# A minibinder strand against the I13–L21 edge of an M24 peptidase domain

Target, a bacterial Peptidase M24 domain-containing protein: MPTDRSVSVGEPILFDWGVRLNGYCSDISRTLFLGEPDPFFKTVYQVVKDAQFLAIEAIKPGVSTQAVDGVARDYITEKGFGDYFGHGLGHGVGLAVHEKPHLSPHRPMTLEVGMVTTVEPGIYIPKRGGVRLENMVVVKPEGAAALNHYPL

Starting binder, a 74-residue minibinder: GVEITIKLESYNPKLTKYTPERILNLADGIKLDEDGNIIYRSKSMEGAEITIELSERRDPEGYPIYVFSATIRI

The two are predicted to dock like this:
């Protein structure tokens, strides 16, 4: 008898989590694996994680949103996955989930102290799966500071 | 009030049908049966409005991606 409990081990599951409280929004993505990760997607996960780290390190007041996107996009491209990163690196969060600033290849603007943005590089392989890691950061005078907005 | 949104995506429909139970149950608030129906709601979730949707979208090459979505309003 076949069973519905047969689960494909190693495939990534993309998980989005959002909270809205008193007009403020949060937006967090994680990628989960049931069981031992597929070695290919383990490599992809590490590329996304490293791209995210490099981009966050580049966030400072006075830096272009386009330049920050370019840090992550260039790294992902160098690792051979550039064709699979098909969205902007991040967006502002305030009273709406998707506000300025936009970390993207287009419409550059200058990051300023107090701005809140997501940093969410992703690599998506059609039919096979995708990886995205998303954190929120706030621009401080000394650079990006992480925000942890987990529900509960 | 608080609004919590949860979204899971996978090319494997079993993962988006059965995995939410593990995620939601680990939050100690809600348990789902194998068909996605709520069979338990903790006291801290009493009176919460919960909307669950199972859907699909297409990737750029036309392959289906299966989606579980939940909105919880407290």
């Amino acid at each position: 008898m076949p069973t519905d409990r047969s689960v494909s081990v190693g495939e990534p599951i993309l998980f989005d989590w959002g909270v809205r409280l008193n007009g403020y929004c949060s937006d967090i993505s994680r990628t989960l694996f049931l069981g031992e990760p597929d070695p290919f997607f383990k490599t992809v996960y590490q590329v996304v994680k490293d791209a995210q780290f490099l981009a966050i390190e580049a966030i400072k007041p006075g830096v272009s949103t386009q330049a920050v996107d370019g840090v992550a996009r260039d790294y992902i491209t160098e690792k051979g996955f550039g064709d699979y990163f098909g969205h902007g690196l991040g967006h502002g969060v305030g009273l709406a989930v998707h506000e300025k600033p936009h970390l993207s290849p287009h419409r550059p603007m200058t990051l300023e102290v107090g701005m809140v943005t997501t940093v969410e590089p992703g690599i998506y392989i059609p039919k096979r799966g995708g990886v995205r890691l998303e954190n929120m950061v706030v621009v401080k005078p000394e650079g990006a500071a992480a925000l942890n907005h987990y529900p509960l | 009030g608080v609004e919590i949104t949860i979204k899971l995506e996978s090319y494997n429909p079993k993962l988006t049908k059965y995995t939410p139970e593990r995620i939601l149950n680990l939050a100690d608030g809600i348990k789902l049966d194998e068909d996605g129906n709520i069979i338990y709601r903790s006291k801290s979730m009493e009176g919460a409005e919960i909307t669950i949707e199972l859907s699909e979208r297409r990737d750029p090459e036309g392959y289906p991606i299966y989606v579980f979505s939940a909105t919880i309003r407290i």

## The site

The structures and the binding outcomes here are all computed predictions; nothing was measured in an experiment.

The binder's strand 1 runs along the target strand from I13 to L21. In the starting model, backbone hydrogen bonds join binder E3 to target R20, T5 to G18, K7 to D16 and E9 to L14. The T5 side chain also bonds to the backbone of G18. Between these positions, binder I6 and L8 turn greasy side chains toward target F15, and L8 reaches I13 too. Helix 1 of the binder adds L15 against V7, I13 and L34, T19 against I13, and I23 against F15.

A second patch lies at target P126 to G129. Binder Y11 covers it and bonds through its side chain to the backbone of K127. D59 makes a similar bond, while E61 rests on P126 and Y63 on K127.

Each variant below is compared with the running best, which changes only when a variant is predicted to beat it.

## Where strand 1 meets the loop

The first variant carries S to Q at position 10 and N to Y at position 12. In the starting design, S10 only grazes target P12, and N12 only grazes E11. Binding under this pair of edits is predicted to be impaired, so the start remains the running best. The model does not settle on a reliable arrangement, so the new contacts cannot be read. Both new side chains are larger than the old ones, and crowding is a plausible reason, though the two edits cannot be separated.

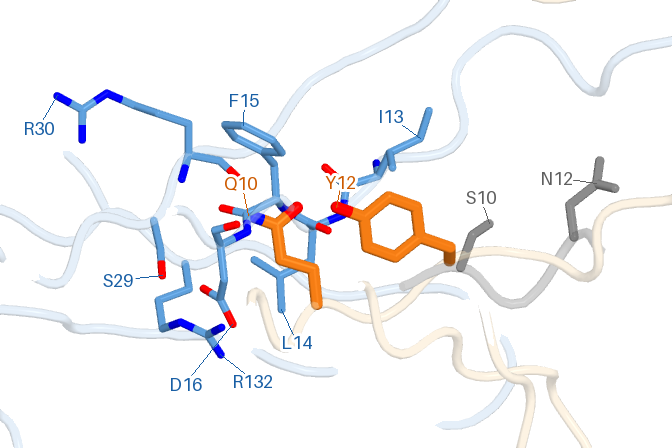
S10Q and N12Y laid onto the earlier design's pose, near target I13, L14 and F15, with old side chains gray, new ones orange and target residues blue. Dashes in these pictures mark polar contacts in a single prediction; a bond that most other predictions lack is treated as absent in the text.

The next variant makes a single edit, S to A at position 10, where the serine has only that slight touch on P12. The S10A variant shows better predicted binding and becomes the running best. A10 lightly touches E11, P12 and I13. Alanine is small and nonpolar, which probably suits P12 and I13 better than a hydroxyl does.

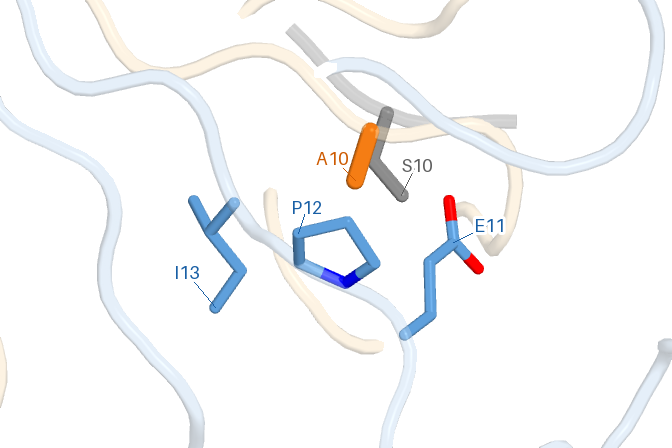
Close-up of S10A with target residues E11, P12 and I13.

## Helix 1 opposite W17

Here the edit is D to Y at position 28, on helix 1, where the aspartate has no lasting contact with the target. The D28Y variant is predicted to associate with the target more readily than the running best, and it takes over that place. Y28 now hydrogen-bonds to target W17. Tyrosine offers both an aromatic ring and a hydroxyl, a likely match for a tryptophan. The model also shifts elsewhere: binder I23 loses its contact with L32, and E9 now sits close to D16, two like charges side by side.

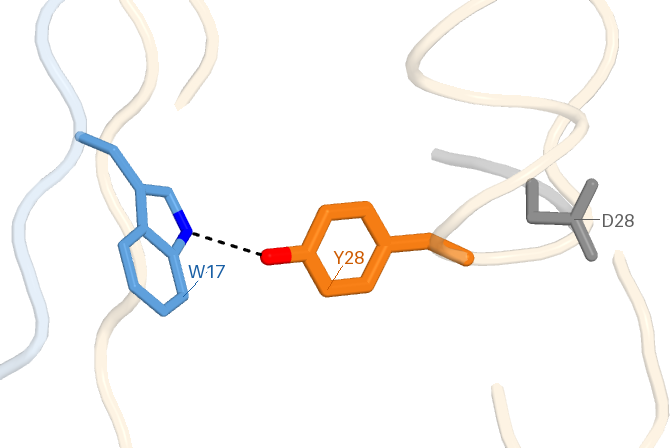
Close-up of D28Y with target residue W17, the old binder laid onto the new pose.

## The first half of strand 1, and T19

This variant has I to T at position 4, where the isoleucine brushes W17, G18 and V19. The way I see it, I4T is a loss for predicted binding, and a large one, so it is dropped. No dependable pose emerges from which to read T4's contacts. Threonine is smaller and more polar than isoleucine, so it probably gives up nonpolar contact beside W17 and V19.

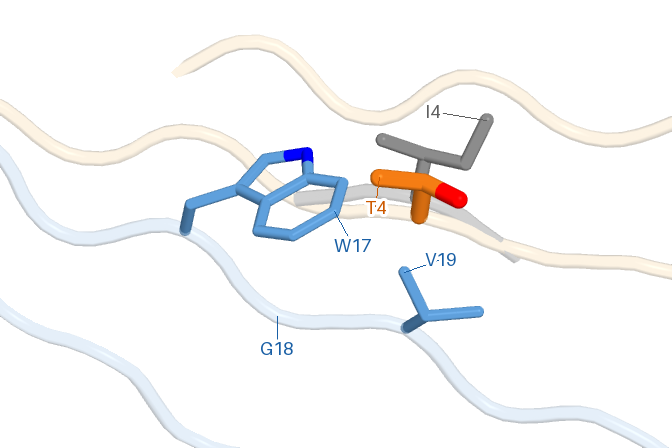
Close-up of I4T laid onto the earlier design's pose, with target residues W17, G18 and V19.

Two edits come next: E to M at position 3 and T to S at position 19. E3 shares backbone hydrogen bonds with R20, and T19 on helix 1 rests against I13. Next to the running best, this variant is predicted to bind the target far worse, and neither edit is kept. The model again gives no trustworthy contacts. Methionine removes a negative charge opposite R20, which may matter, but the smaller T19S edit could share the blame.

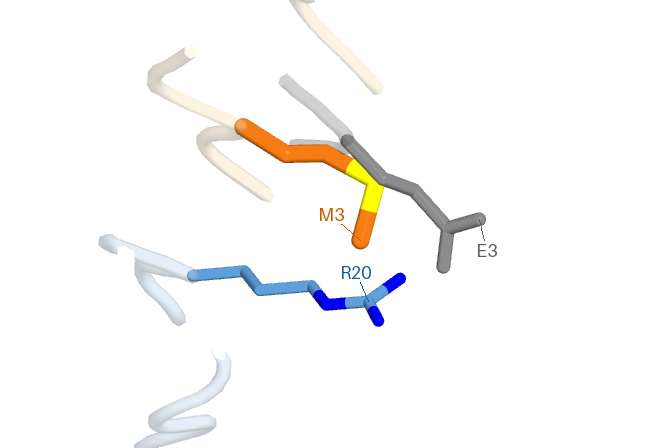
Close-up of E3M with target residue R20.

## Position 9 and its surroundings

The edits are E to Q at position 9 and K to E at position 31. E9 pairs with L14 through the backbone and sits near the like-charged D16; K31, on strand 2, has no lasting target contact. Binding under E9Q and K31E is predicted to be preserved, and the running best stands. Q9 keeps the backbone bond, and as a neutral residue it ends the clash of charges. Why that brings no gain is not visible in the contacts, and K31E could be masking one.

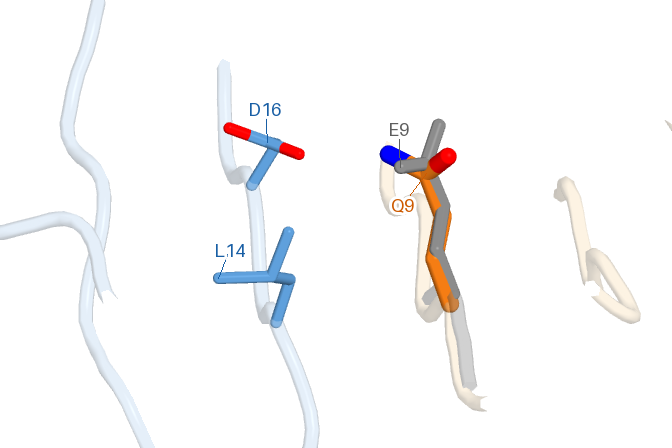
Close-up of E9Q with target residues L14 and D16.

Next is T to V at position 16, on helix 1, a threonine without a steady target contact. The T16V variant shows unchanged predicted binding and is not carried forward. V16 does not engage the target either, which is probably why the swap matters so little.

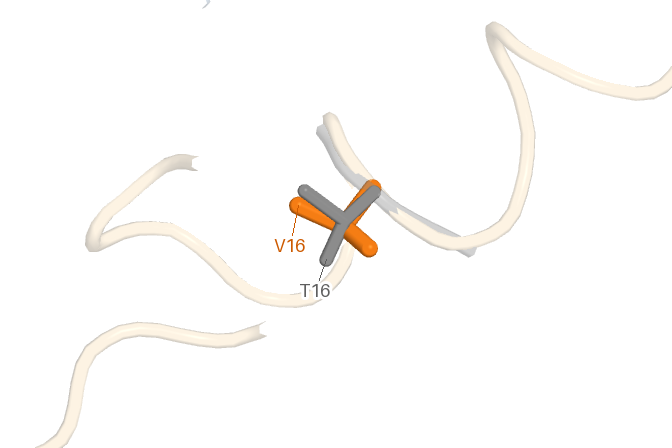
Close-up of T16V, with no target residue close enough to be drawn.

The following edit is K to Q at position 7, where the lysine pairs with D16 through the backbone. The K7Q variant is predicted to associate with the target as readily as the running best, which stays in place. Q7 keeps that backbone pairing, the likely reason so little is lost when the positive charge goes. Nearby, E9 now leans on L14 instead of crowding D16, and binder N12 and L15 both reach target S8.

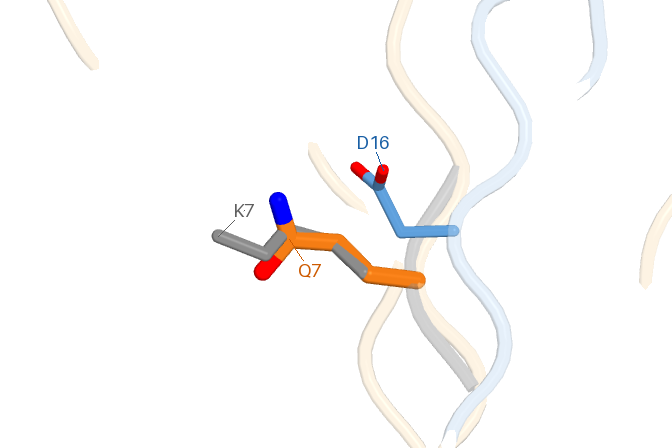
Close-up of K7Q with target residue D16.

## The strand's start, position 9 and the helix

This variant combines V to I at position 2, E to Q at position 9 and L to E at position 26. V2 skims V19, R20 and L21; E9 has its backbone bond to L14 and its uneasy closeness to D16; L26, on helix 1, makes no steady target contact. The way I see it, the combination is a gain for predicted binding, and all three edits join the running best. I2 skims the same three residues, Q9 keeps its backbone bond without the charge conflict, and E26 still does not engage the target. Relief of repulsion at D16 may contribute, but nothing here isolates it.

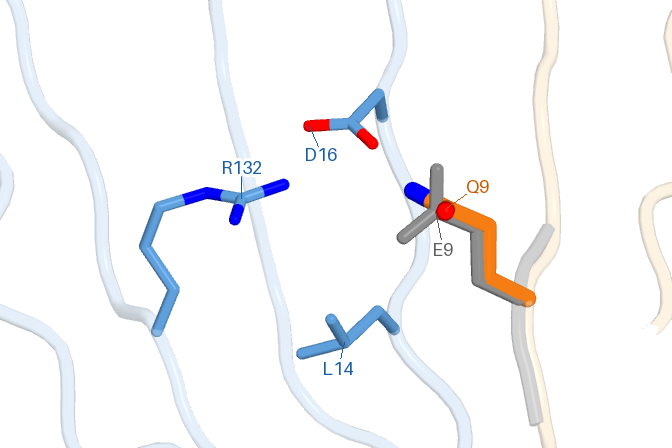
Close-up of E9Q with target residues L14, D16 and R132.

K to D at position 14 follows, on helix 1, where the lysine has no lasting target contact. Next to the running best, the K14D variant is predicted to bind the target equally well, and it is set aside. D14 makes no steady contact either, so even a reversed charge probably has little to act on. I2 and Q9 settle more firmly against L21 and L14, without visible benefit.

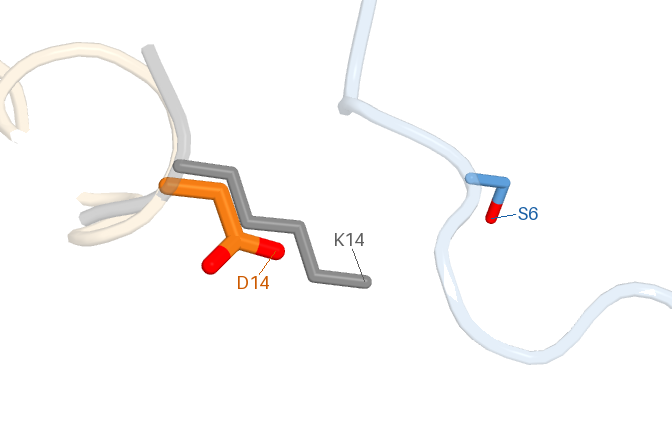
Close-up of K14D with target residue S6.

## Either side of W17

Two edits meet around W17: I to V at position 4 and Y to V at position 28. I4 brushes W17, G18 and V19, while Y28 hydrogen-bonds to W17. Binding under I4V and Y28V is predicted to be impaired, and the running best is unchanged. V4 does rest against W17, but V28 touches nothing steadily, and a salt bridge between binder E3 and target R20 disappears. Valine's side chain cannot hydrogen-bond, so the lost Y28 contact is a likely contributor, though I4V is not ruled out.

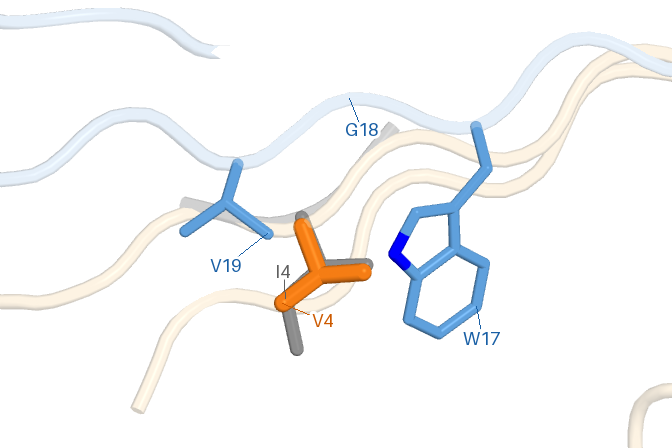
Close-up of I4V with target residues W17, G18 and V19.

## Three positions along strand 1

This variant has E to Q at position 3, Q to I at position 9 and A to K at position 10. E3 holds R20 through backbone bonds, side-chain packing and a salt bridge; Q9 has its backbone bond to L14; A10 lightly touches E11 and P12. The variant shows much poorer predicted binding, and none of the edits is kept. Its pose is too uncertain to give contacts. Glutamine cannot form a salt bridge with R20, which may be part of the loss, but the three edits cannot be told apart.

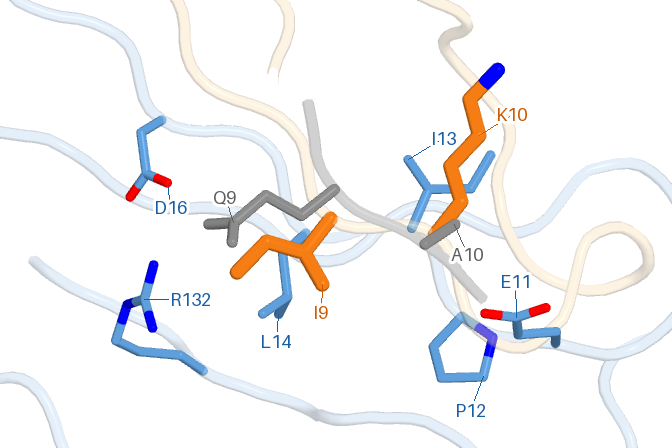
Close-up of Q9I and A10K laid onto the earlier design's pose, with target residues including I13, L14 and D16.

## Helix 1, positions 20 and 27

The edits are P to F at position 20 and A to G at position 27, and neither old residue has a steady target contact. The P20F, A27G variant is predicted to associate with the target more readily than the running best, so both edits are carried forward. F20 and G27 remain out of steady contact themselves. Instead, K7 now rests on D16, A10 on I13 and Y18 on L34, while the E3–R20 salt bridge and a contact from Y11 to E11 are lost. The effect is presumably indirect, and the contacts do not show which edit matters.

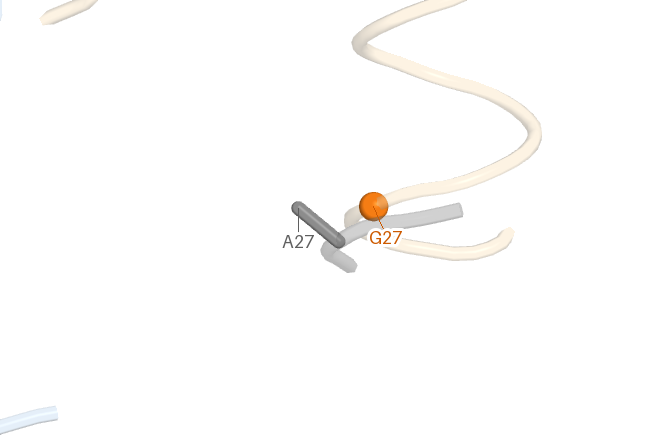
Close-up of A27G, with no target residue close enough to be drawn.

## Positions 5 to 10, with E61 and T19

Next come A to L at position 10 and E to K at position 61. A10 lies against I13, and E61 against P126. The way I see it, this pair is a large loss for predicted binding, and it is rejected. No reliable contacts can be read. Leucine is bulkier than alanine, and K61 puts a positive charge near K127 and R128; either could hurt.

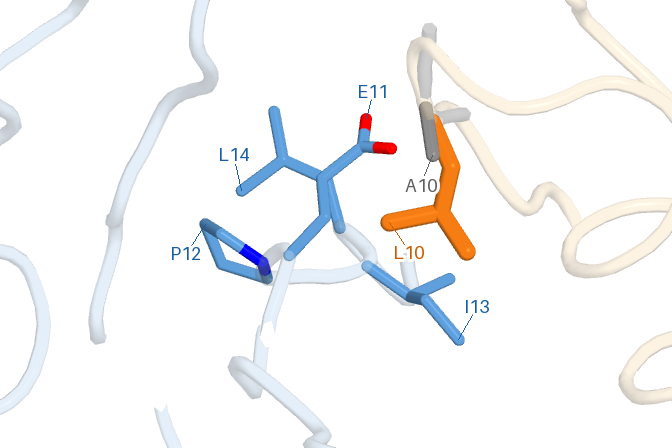
Close-up of A10L laid onto the earlier design's pose, with target residues E11, P12, I13 and L14.

Q to H at position 9 is tried alone; the glutamine has its backbone bond to L14. Next to the running best, the Q9H variant is predicted to bind the target far worse, and it is dropped. Yet H9 keeps that bond, rests on L14 and adds a hydrogen bond to D16, while K7 loses its contact with D16. The contacts do not account for so large a drop.

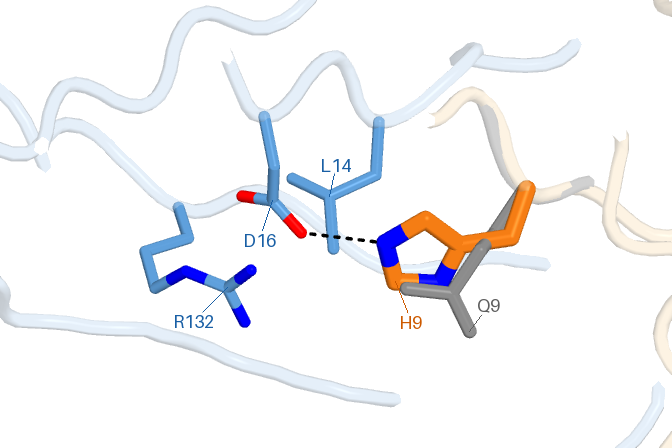
Close-up of Q9H with target residues L14, D16 and R132.

A to K at position 10 now stands alone, replacing the alanine that lies against I13. Binding under A10K is predicted to be severely impaired, and the running best holds. The model offers no dependable new contacts. A long, charged side chain is probably a poor replacement for a small nonpolar one beside I13.

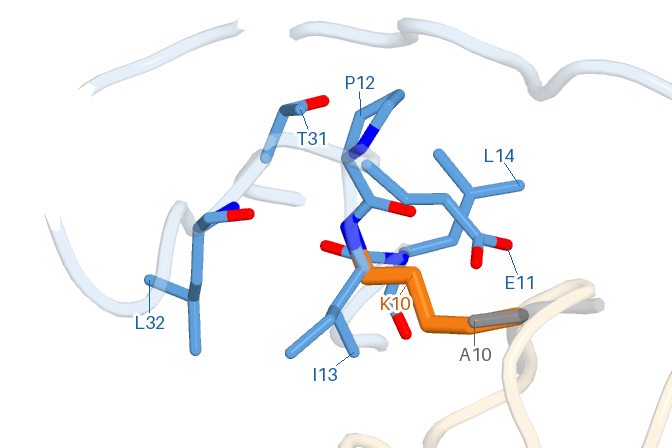
Close-up of A10K laid onto the earlier design's pose, with target residues including P12, I13 and L14.

Two edits follow: Q to R at position 9 and T to Y at position 19. Q9 has its backbone bond to L14, and T19 rests on I13. This variant shows much poorer predicted binding and goes no further. R9 keeps the bond and leans on L14, and Y19 touches I13, F33 and L34 and bonds to the backbone of F33. K7 again loses D16. The added contacts do not explain the loss, and the edits cannot be separated.

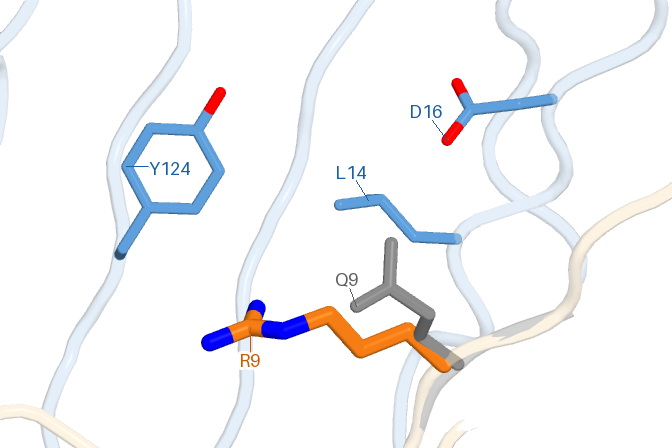
Close-up of Q9R with target residues L14, D16 and Y124.

The last edit is T to W at position 5, where the threonine pairs with G18 through its backbone and also bonds to G18's backbone through its side chain. The T5W variant is predicted to associate with the target less readily than the running best, and it is not adopted. W5 keeps the backbone pairing and spreads over D16, W17, G18 and D27, but the side-chain bond is gone. Losing it is a likely cost that the wider contact does not repay.

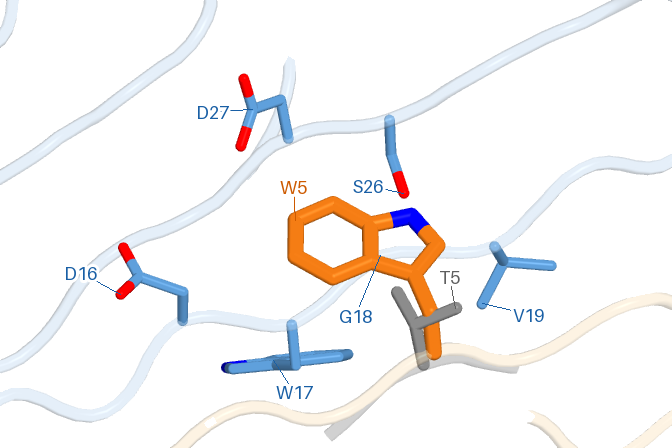
Close-up of T5W with target residues including W17, G18 and D27.

## The overall best

The best design is therefore the one that has stood since P20F and A27G joined. It carries V2I, E9Q, S10A, P20F, L26E, A27G and D28Y, and is predicted to bind far better than the start: GIEITIKLQAYNPKLTKYTFERILNEGYGIKLDEDGNIIYRSKSMEGAEITIELSERRDPEGYPIYVFSATIRI

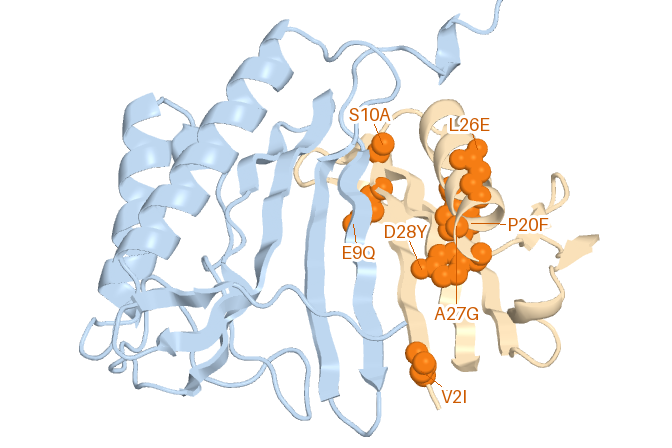
The whole final complex, target pale blue and binder pale orange, with the side chains that differ from the start as orange spheres.

## What this target wants from a binder

The predictions favor a strand that pairs with target residues L14 to R20 through binder positions 3, 5, 7 and 9. At position 5 they favor a small side chain that can hydrogen-bond to G18 over a broad aromatic one. Position 7 accepts lysine or glutamine. At position 9, glutamine is a sound choice beside D16, though its own benefit is unproven; histidine is predicted to be costly, while arginine and isoleucine fail only in company. An acid at position 3 makes sense opposite R20, but its replacements were never tested alone.

Position 10 calls for something small and nonpolar. Alanine is predicted to beat serine, and lysine alone is heavily penalized; glutamine and leucine also fare badly, but alongside other edits. Position 4 favors isoleucine over threonine, with valine unresolved. On helix 1, tyrosine at position 28 is favored for its bond to W17. T19 is best left alone until its edits are separated.

L8, L15 and I23 supply nonpolar contact with I13 and F15, while Y11, D59 and Y63 hold the patch around K127. These were never varied, so keeping them is prudent rather than proven. Positions 14 and 16 look tolerant. The gain from positions 20 and 27 shows that residues away from the target may still matter, though which of the two is responsible remains open, as does whether any of these designs truly binds.